A phenylalanine on a helix of Ribonuclease P from Thiomonas offers a binder an aromatic ring to lean on, amid a patch rich in arginines. This enzyme is the target, and the binder is a nanobody, numbered sequentially along its chain. Every complex described here is a model, and every binding outcome is a prediction drawn from such models.

Target sequence: MNIEMLRQPDAFAALFAARYFQQAEFRLHYRAAPAEWLQGDAAPRCCWLGLVIPKKFCKAAVRRNLIKRVMRQALRELHLPEFAQMQAPVLMLRLTRKLPTDFRSARSPALLAYVQQAVNALLKAWIERTVILAERGSA

Starting nanobody: QVQLVESGGGLVRTGGSLRLSCAASGSISGIQGMKWYRQAPGLQREWIATIYSDGETFYASSVEGRFTGSRENEETVYLYLNNLEPEDTAVYYCEVYVFKYDEDYWGQGTQVTVSS

Co-folded model of the target and the binder:
């Protein structure tokens, strides 16, 4: 999947007003790209992604960067339904509280598996919702 | 299915303060946070705050530090407007998304007017 990273503060702000899924310590905010993002480019469909891991919830920079890599890779490996790709989704994955303290190190394989499982559950929930809503709209 | 009622607007001088409230009623199960917007005459509606069900709050940069959102309970939130300026003059709306219905619900709005 083609992923474009969000950079603009107002794009992140819009996602704090958006709908979301929660799984454990992680939240996925989602919306459709605004029309002006689509007008100037006939480019292939992409998914816009913002990643937010506050220092107050994860102090070690190595750990924050590792979690961000897991988040991005999980989305990259996801198969989107064709209609979802046509809408050019805008997503923000965010850590909303501290992770469990029983992980040994910043690179613990157990921590990575924990994060992978939670992020995959969020992305699956989002896809399933998108399919349900598309079926209602296209009957 | 969900009704929202804002209140607490009024006329205040520059530097003054107001407390807005938003009360939700009806089939409120599955509400995803309560949001505040405002719309000044001739301008687009502007998001200003989100108050999530777990108490987490976020603000637009235009109001951060001056406005404070809080949750009273599952049905009611407040927005405290401090150090008001004439540019804060607008109709203030609350809004919710209800996951079960996949619908957004809006209140009727409450007018805030800040005089010089």

That phenylalanine is the target's F16. The nanobody's framework W47 and CDR2 F58 rest against it, while its T50 and Y52 hydrogen-bond to the F16 backbone. From CDR1, Q32 and K35 reach the target's Y20 and A17. Acidic side chains in CDR2 pair with the target's R27 and R94, and those in CDR3 with its R19 and R129.

Each candidate carries substitutions in the nanobody and is compared with the incumbent, the best design so far.

## Candidate 1: S53P

With S53P, computed binding goes down sharply. The CDR2 serine has no steady contact with the target, yet the proline variant cannot be placed with confidence. Proline restricts the backbone and might disturb the neighboring Y52 and D54, but the contacts do not establish a cause.

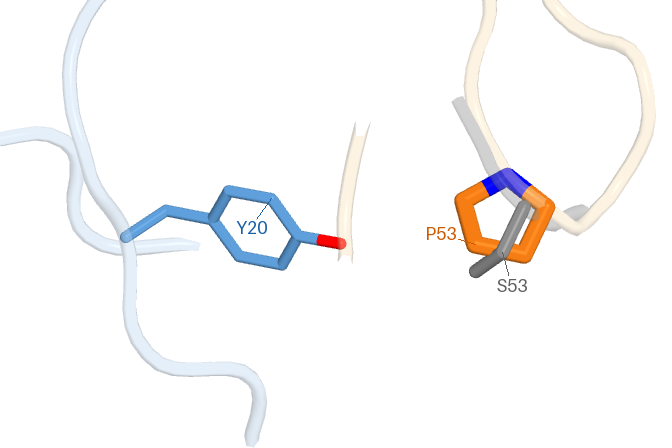
S53P overlaid on the earlier pose near target Y20, with the old side chain gray, the new one orange and the target blue. These views use one predicted model apiece and draw its polar contacts as dashes; the description keeps to bonds found in a majority of the models.

## Candidate 2: S53P/E103K

S53P/E103K makes predicted binding stronger. P53 only grazes the target's Y20, and CDR3 position 103 has no steady contact as either glutamate or lysine. Adding E103K turns the previous result around, for reasons the contacts do not reveal. The lysine is never tested without the proline. This pair enters the incumbent.

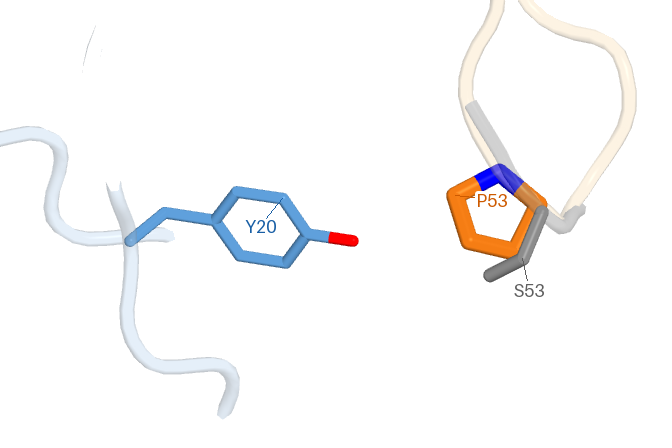
S53P beside target Y20.

## Candidate 3: G33I/D54N

The predicted effect of G33I/D54N is strongly negative. In the incumbent, G33 of CDR1 brushes the target's Y20 and D54 forms a salt bridge with its R27. The candidate has no reliable pose. Isoleucine may crowd a tight spot and asparagine lacks the negative charge, so either could be responsible.

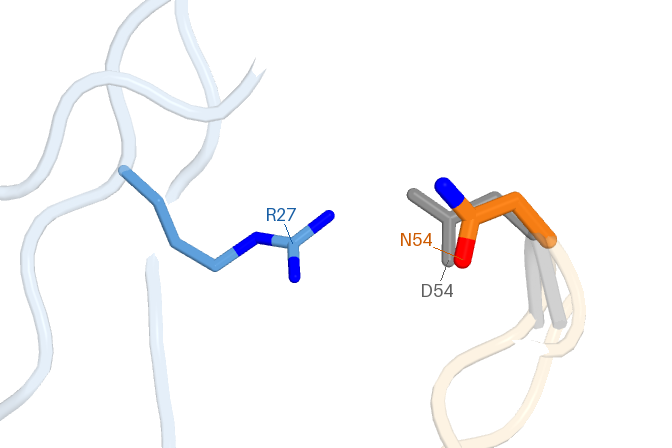
D54N overlaid on the earlier pose, with target R27.

## Candidate 4: F58L/F99D

Predicted binding is much weaker with F58L/F99D. Leucine at 58 still meets the target's F16 but no longer its R94. In CDR3, D99 gains a salt bridge to target R129, giving up the phenylalanine's backbone hydrogen bond and its packing against target F21 and R129. The nanobody's T50 also loses its hydrogen bond, and its D102 loses the bridge to R129. A new charge pair evidently need not make up for losses around it.

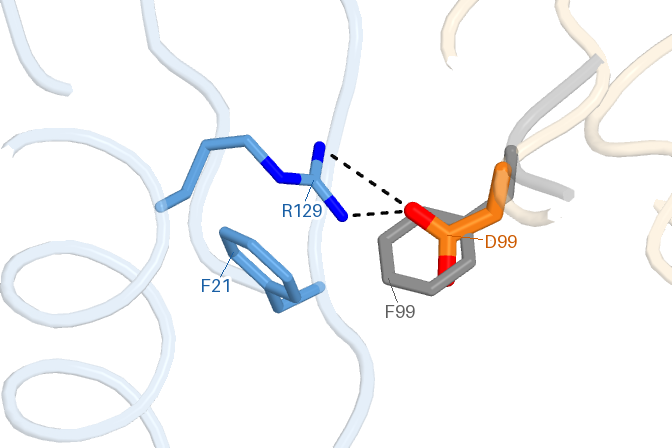
F99D with target F21 and R129.

## Candidate 5: Y97M/D102E

Y97M/D102E, both in CDR3, is predicted to be very harmful. Methionine still lies against the target's R19 but drops the tyrosine's hydrogen bond to R129. The longer E102 keeps its hold on target R129 and L133 while losing the salt bridge to R19. Although the nanobody's Q32 gains a backbone hydrogen bond to Y20, the thinner network around these arginines plausibly matters more.

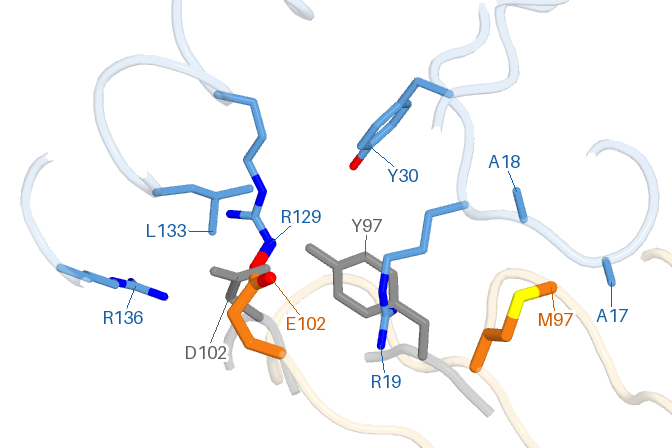
Y97M and D102E among target residues including R19, R129 and L133.

## Candidate 6: Y52F/P53S

Computed binding goes down steeply with Y52F/P53S. The incumbent's Y52 hydrogen-bonds to the target's F16 backbone and nestles against its Y20, R27 and H29. The candidate docks differently, with F52 against target F21, E128, R129 and I132, and S53 just reaching F21. The missing hydroxyl may have anchored the original pose, though the proline is removed at the same time.

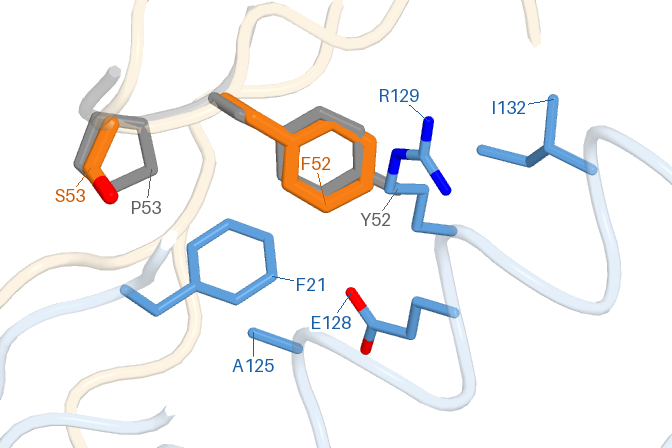
Y52F and P53S near target F21, E128, R129 and I132, with the old binder overlaid on the new pose.

## Candidate 7: T57I

T57I is predicted to be harmless, though no help. Neither side chain at this CDR2 position keeps contact with the target, so the extra hydrophobic surface seems to have nothing to cover. Elsewhere, the nanobody's D102 slips off target L133 at no apparent cost. The incumbent keeps T57.

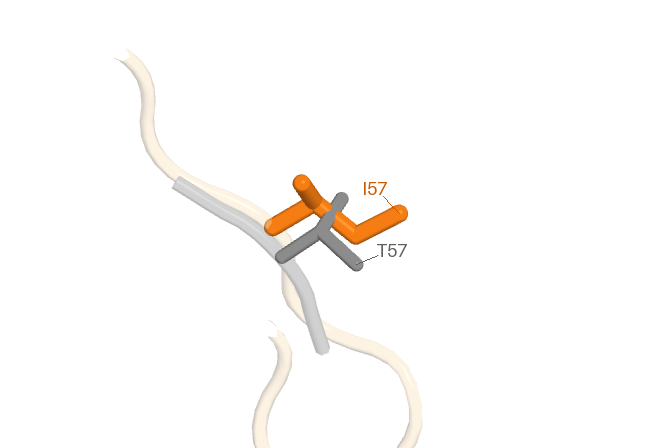
T57I, with no target residue close enough to be drawn.

## Candidate 8: Q32S

Q32S leaves predicted binding far weaker. The glutamine lies along the target's Y20 and hydrogen-bonds to its backbone, whereas the serine variant finds no dependable pose. Serine is also polar, but probably too short to do the same job.

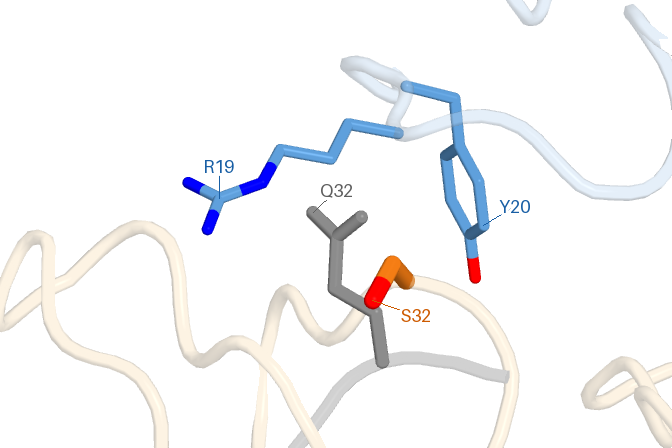
Q32S with target R19 and Y20.

## Candidate 9: Y52V

For Y52V, the predicted effect is large and negative, and the model cannot settle on a complex. Valine has neither a hydroxyl for the target's F16 backbone nor a ring to span its Y20, R27 and H29. This single substitution shows that position 52 is sensitive in its own right.

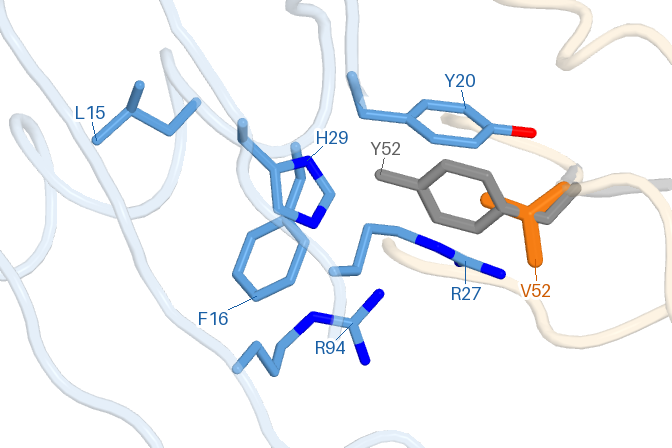
Y52V overlaid on the earlier pose, among target residues including F16, Y20, R27 and H29.

## Candidate 10: Y52F/F99W

Y52F/F99W sends computed binding down a long way. The nanobody again docks differently: F52 moves to the target's F21, R129 and I132, while W99 lands on its Q23, Q117, A118 and A121. Both Y52F candidates leave the original pose, which suggests a role for the hydroxyl, although neither tests it alone.

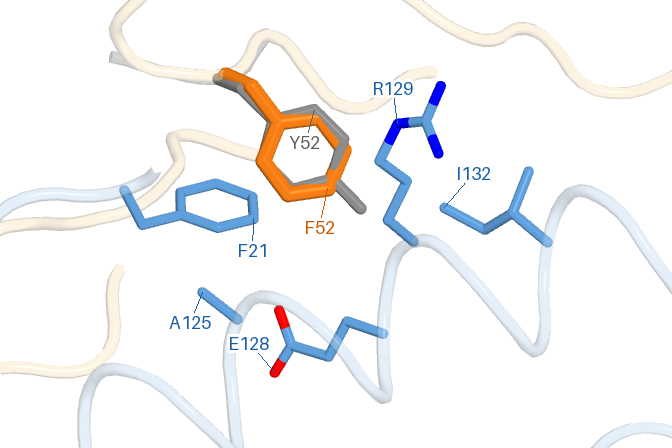
Y52F near target F21, R129 and I132, with the old binder overlaid on the new pose.

## Candidate 11: Q32I/F99Y

Predicted binding is much weaker for Q32I/F99Y, and no trustworthy pose emerges. Isoleucine cannot make the glutamine's side-chain hydrogen bond to the target's Y20 backbone, and tyrosine adds a hydroxyl to a ring that rested on target F21 and R129. The Q32S result makes position 32 a likely contributor, but the effects cannot be separated.

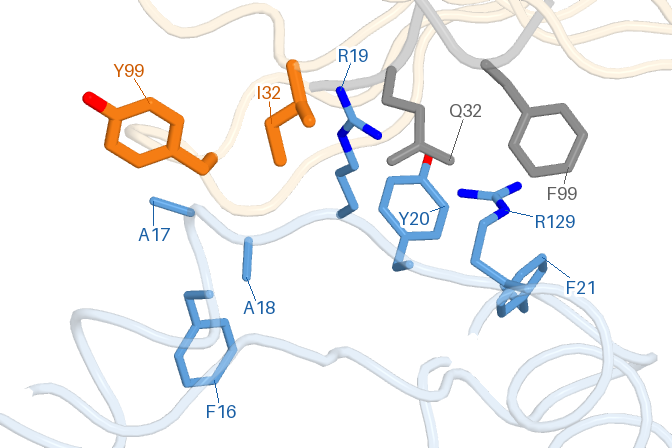
Q32I and F99Y with target residues including Y20, F21 and R129.

## Candidate 12: F99P

With F99P, computed binding goes up. Proline makes only glancing contact with the target's R129, so the phenylalanine's packing and backbone hydrogen bond are gone. The nanobody's D102 also leaves target L133. These losses do not explain a gain, and a more favorable CDR3 shape is only a guess. F99P joins S53P/E103K in the incumbent.

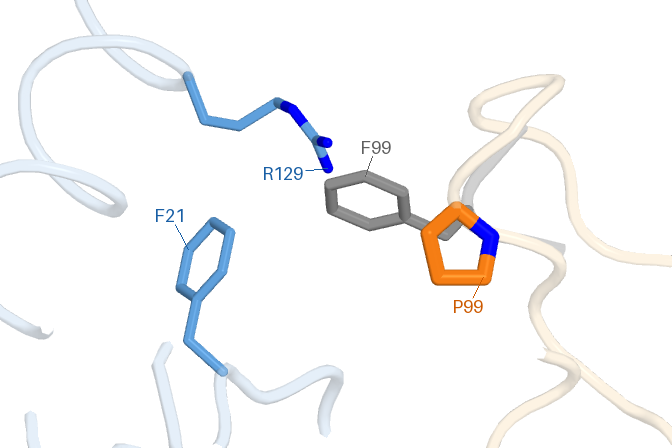
F99P with target F21 and R129.

## Candidate 13: P99E

P99E leaves predicted binding about the same. Glutamate replaces a faint touch on the target's R129 with a salt bridge, perhaps worth little because the nanobody's D102 already pairs with that arginine. Position 99 thus needs neither a ring nor proline's rigidity. Its tolerance of an acid also casts some suspicion on F58L in candidate 4. P99 stays.

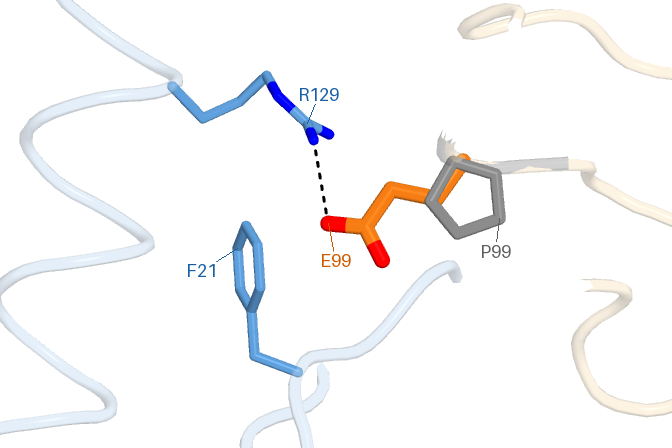
P99E with target F21 and R129.

## Candidate 14: Q32W

Q32W is predicted to be severely harmful, leaving the pose uncertain. Tryptophan offers more surface to the target's Y20, but its rigid bulk probably cannot reproduce the glutamine's hydrogen bond to that backbone. Smaller, hydrophobic and larger replacements have now all appeared in much poorer candidates.

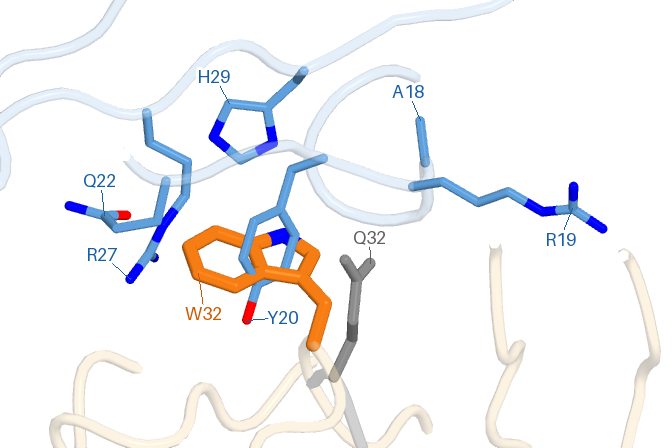
Q32W overlaid on the earlier pose, near target residues including R19, Y20 and Q22.

## Candidate 15: Y52W

The predicted effect of Y52W is heavily negative, with no credible docking. Tryptophan is aromatic and can donate a hydrogen bond, but from a different place on a wider ring system. Reaching the target's F16 backbone while fitting against its Y20, R27 and H29 seems to require tyrosine's geometry.

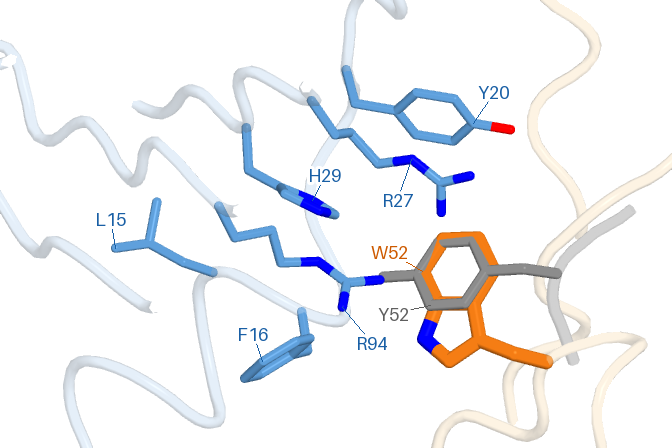
Y52W among target residues including F16, Y20, R27 and H29.

## Candidate 16: D102S/D104L

Computed binding goes down drastically with D102S/D104L. In the incumbent, D102 bridges the target's R19 and R129, and D104 also pairs with R19. Neutral replacements cannot form these salt bridges, which may be why the model loses confidence in the pose. Each aspartate's share is unknown.

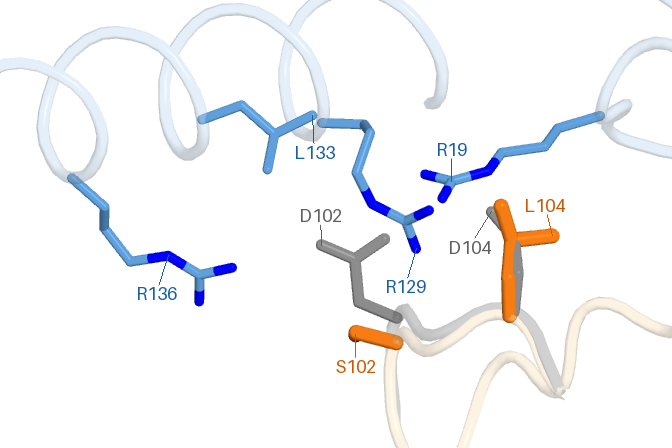
D102S and D104L overlaid on the earlier pose, with target R19, R129, L133 and R136.

## Candidate 17: D54I

D54I makes predicted binding far weaker, and the complex is no longer reliably modeled. Isoleucine puts a hydrocarbon where aspartate paired with the target's R27. Together with the D54N candidate, this suggests that the position needs its negative charge.

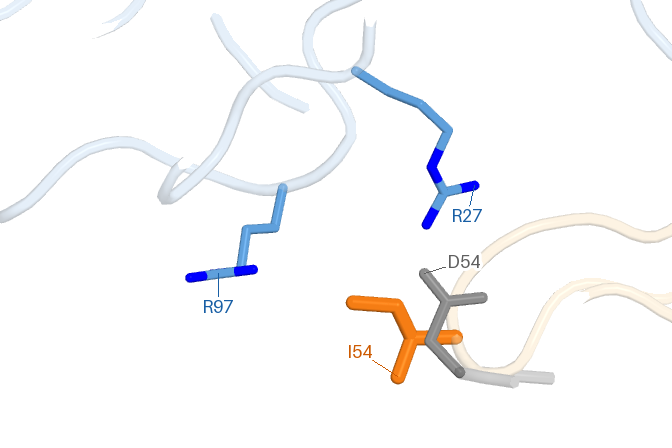
D54I overlaid on the earlier pose, with target R27 and R97.

## The final design

The best design carries S53P/F99P/E103K. Its predicted binding is far stronger than the starting nanobody's and its modeled interface is confident, even though the new side chains scarcely meet the target, if at all.

Final nanobody: QVQLVESGGGLVRTGGSLRLSCAASGSISGIQGMKWYRQAPGLQREWIATIYPDGETFYASSVEGRFTGSRENEETVYLYLNNLEPEDTAVYYCEVYVPKYDKDYWGQGTQVTVSS

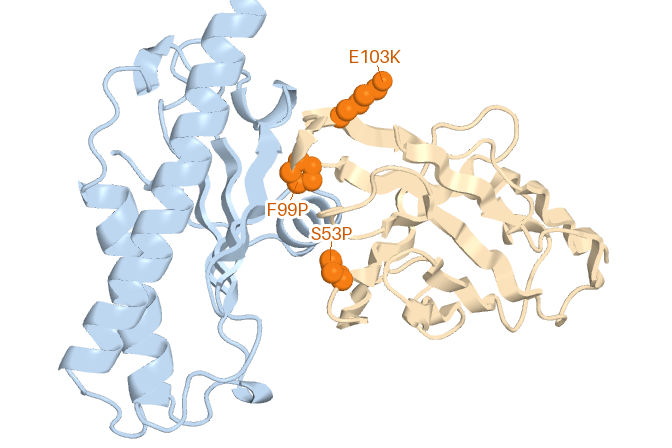
The final complex, with the target pale blue, the nanobody pale orange and the side chains that differ from the start as orange spheres.

## What this target wants

The predictions favor a binder that satisfies the exposed backbone at the target's F16 and Y20 with well-fitted side chains: tyrosine at nanobody position 52 and glutamine at 32. Single substitutions support both. The nanobody's F58 and W47 cover F16, its T50 adds a hydrogen bond there, and its K35 rests on target A17. Of these, only F58 is varied, and never alone.

They also favor acids facing the target's arginines. The clearest case is D54 opposite R27. Paired substitutions support D102 and D104 opposite R19, with D102 and Y97 also holding R129. The nanobody's E56 reaches R27 and R94 but is untested.

The models argue against resizing Q32 or Y52, neutralizing these aspartates, or assuming that an extra salt bridge will help. They favor looking for gains at lightly engaged or replaceable loop positions, with proline or glutamate at 99, and proline at 53 accompanied by lysine at 103.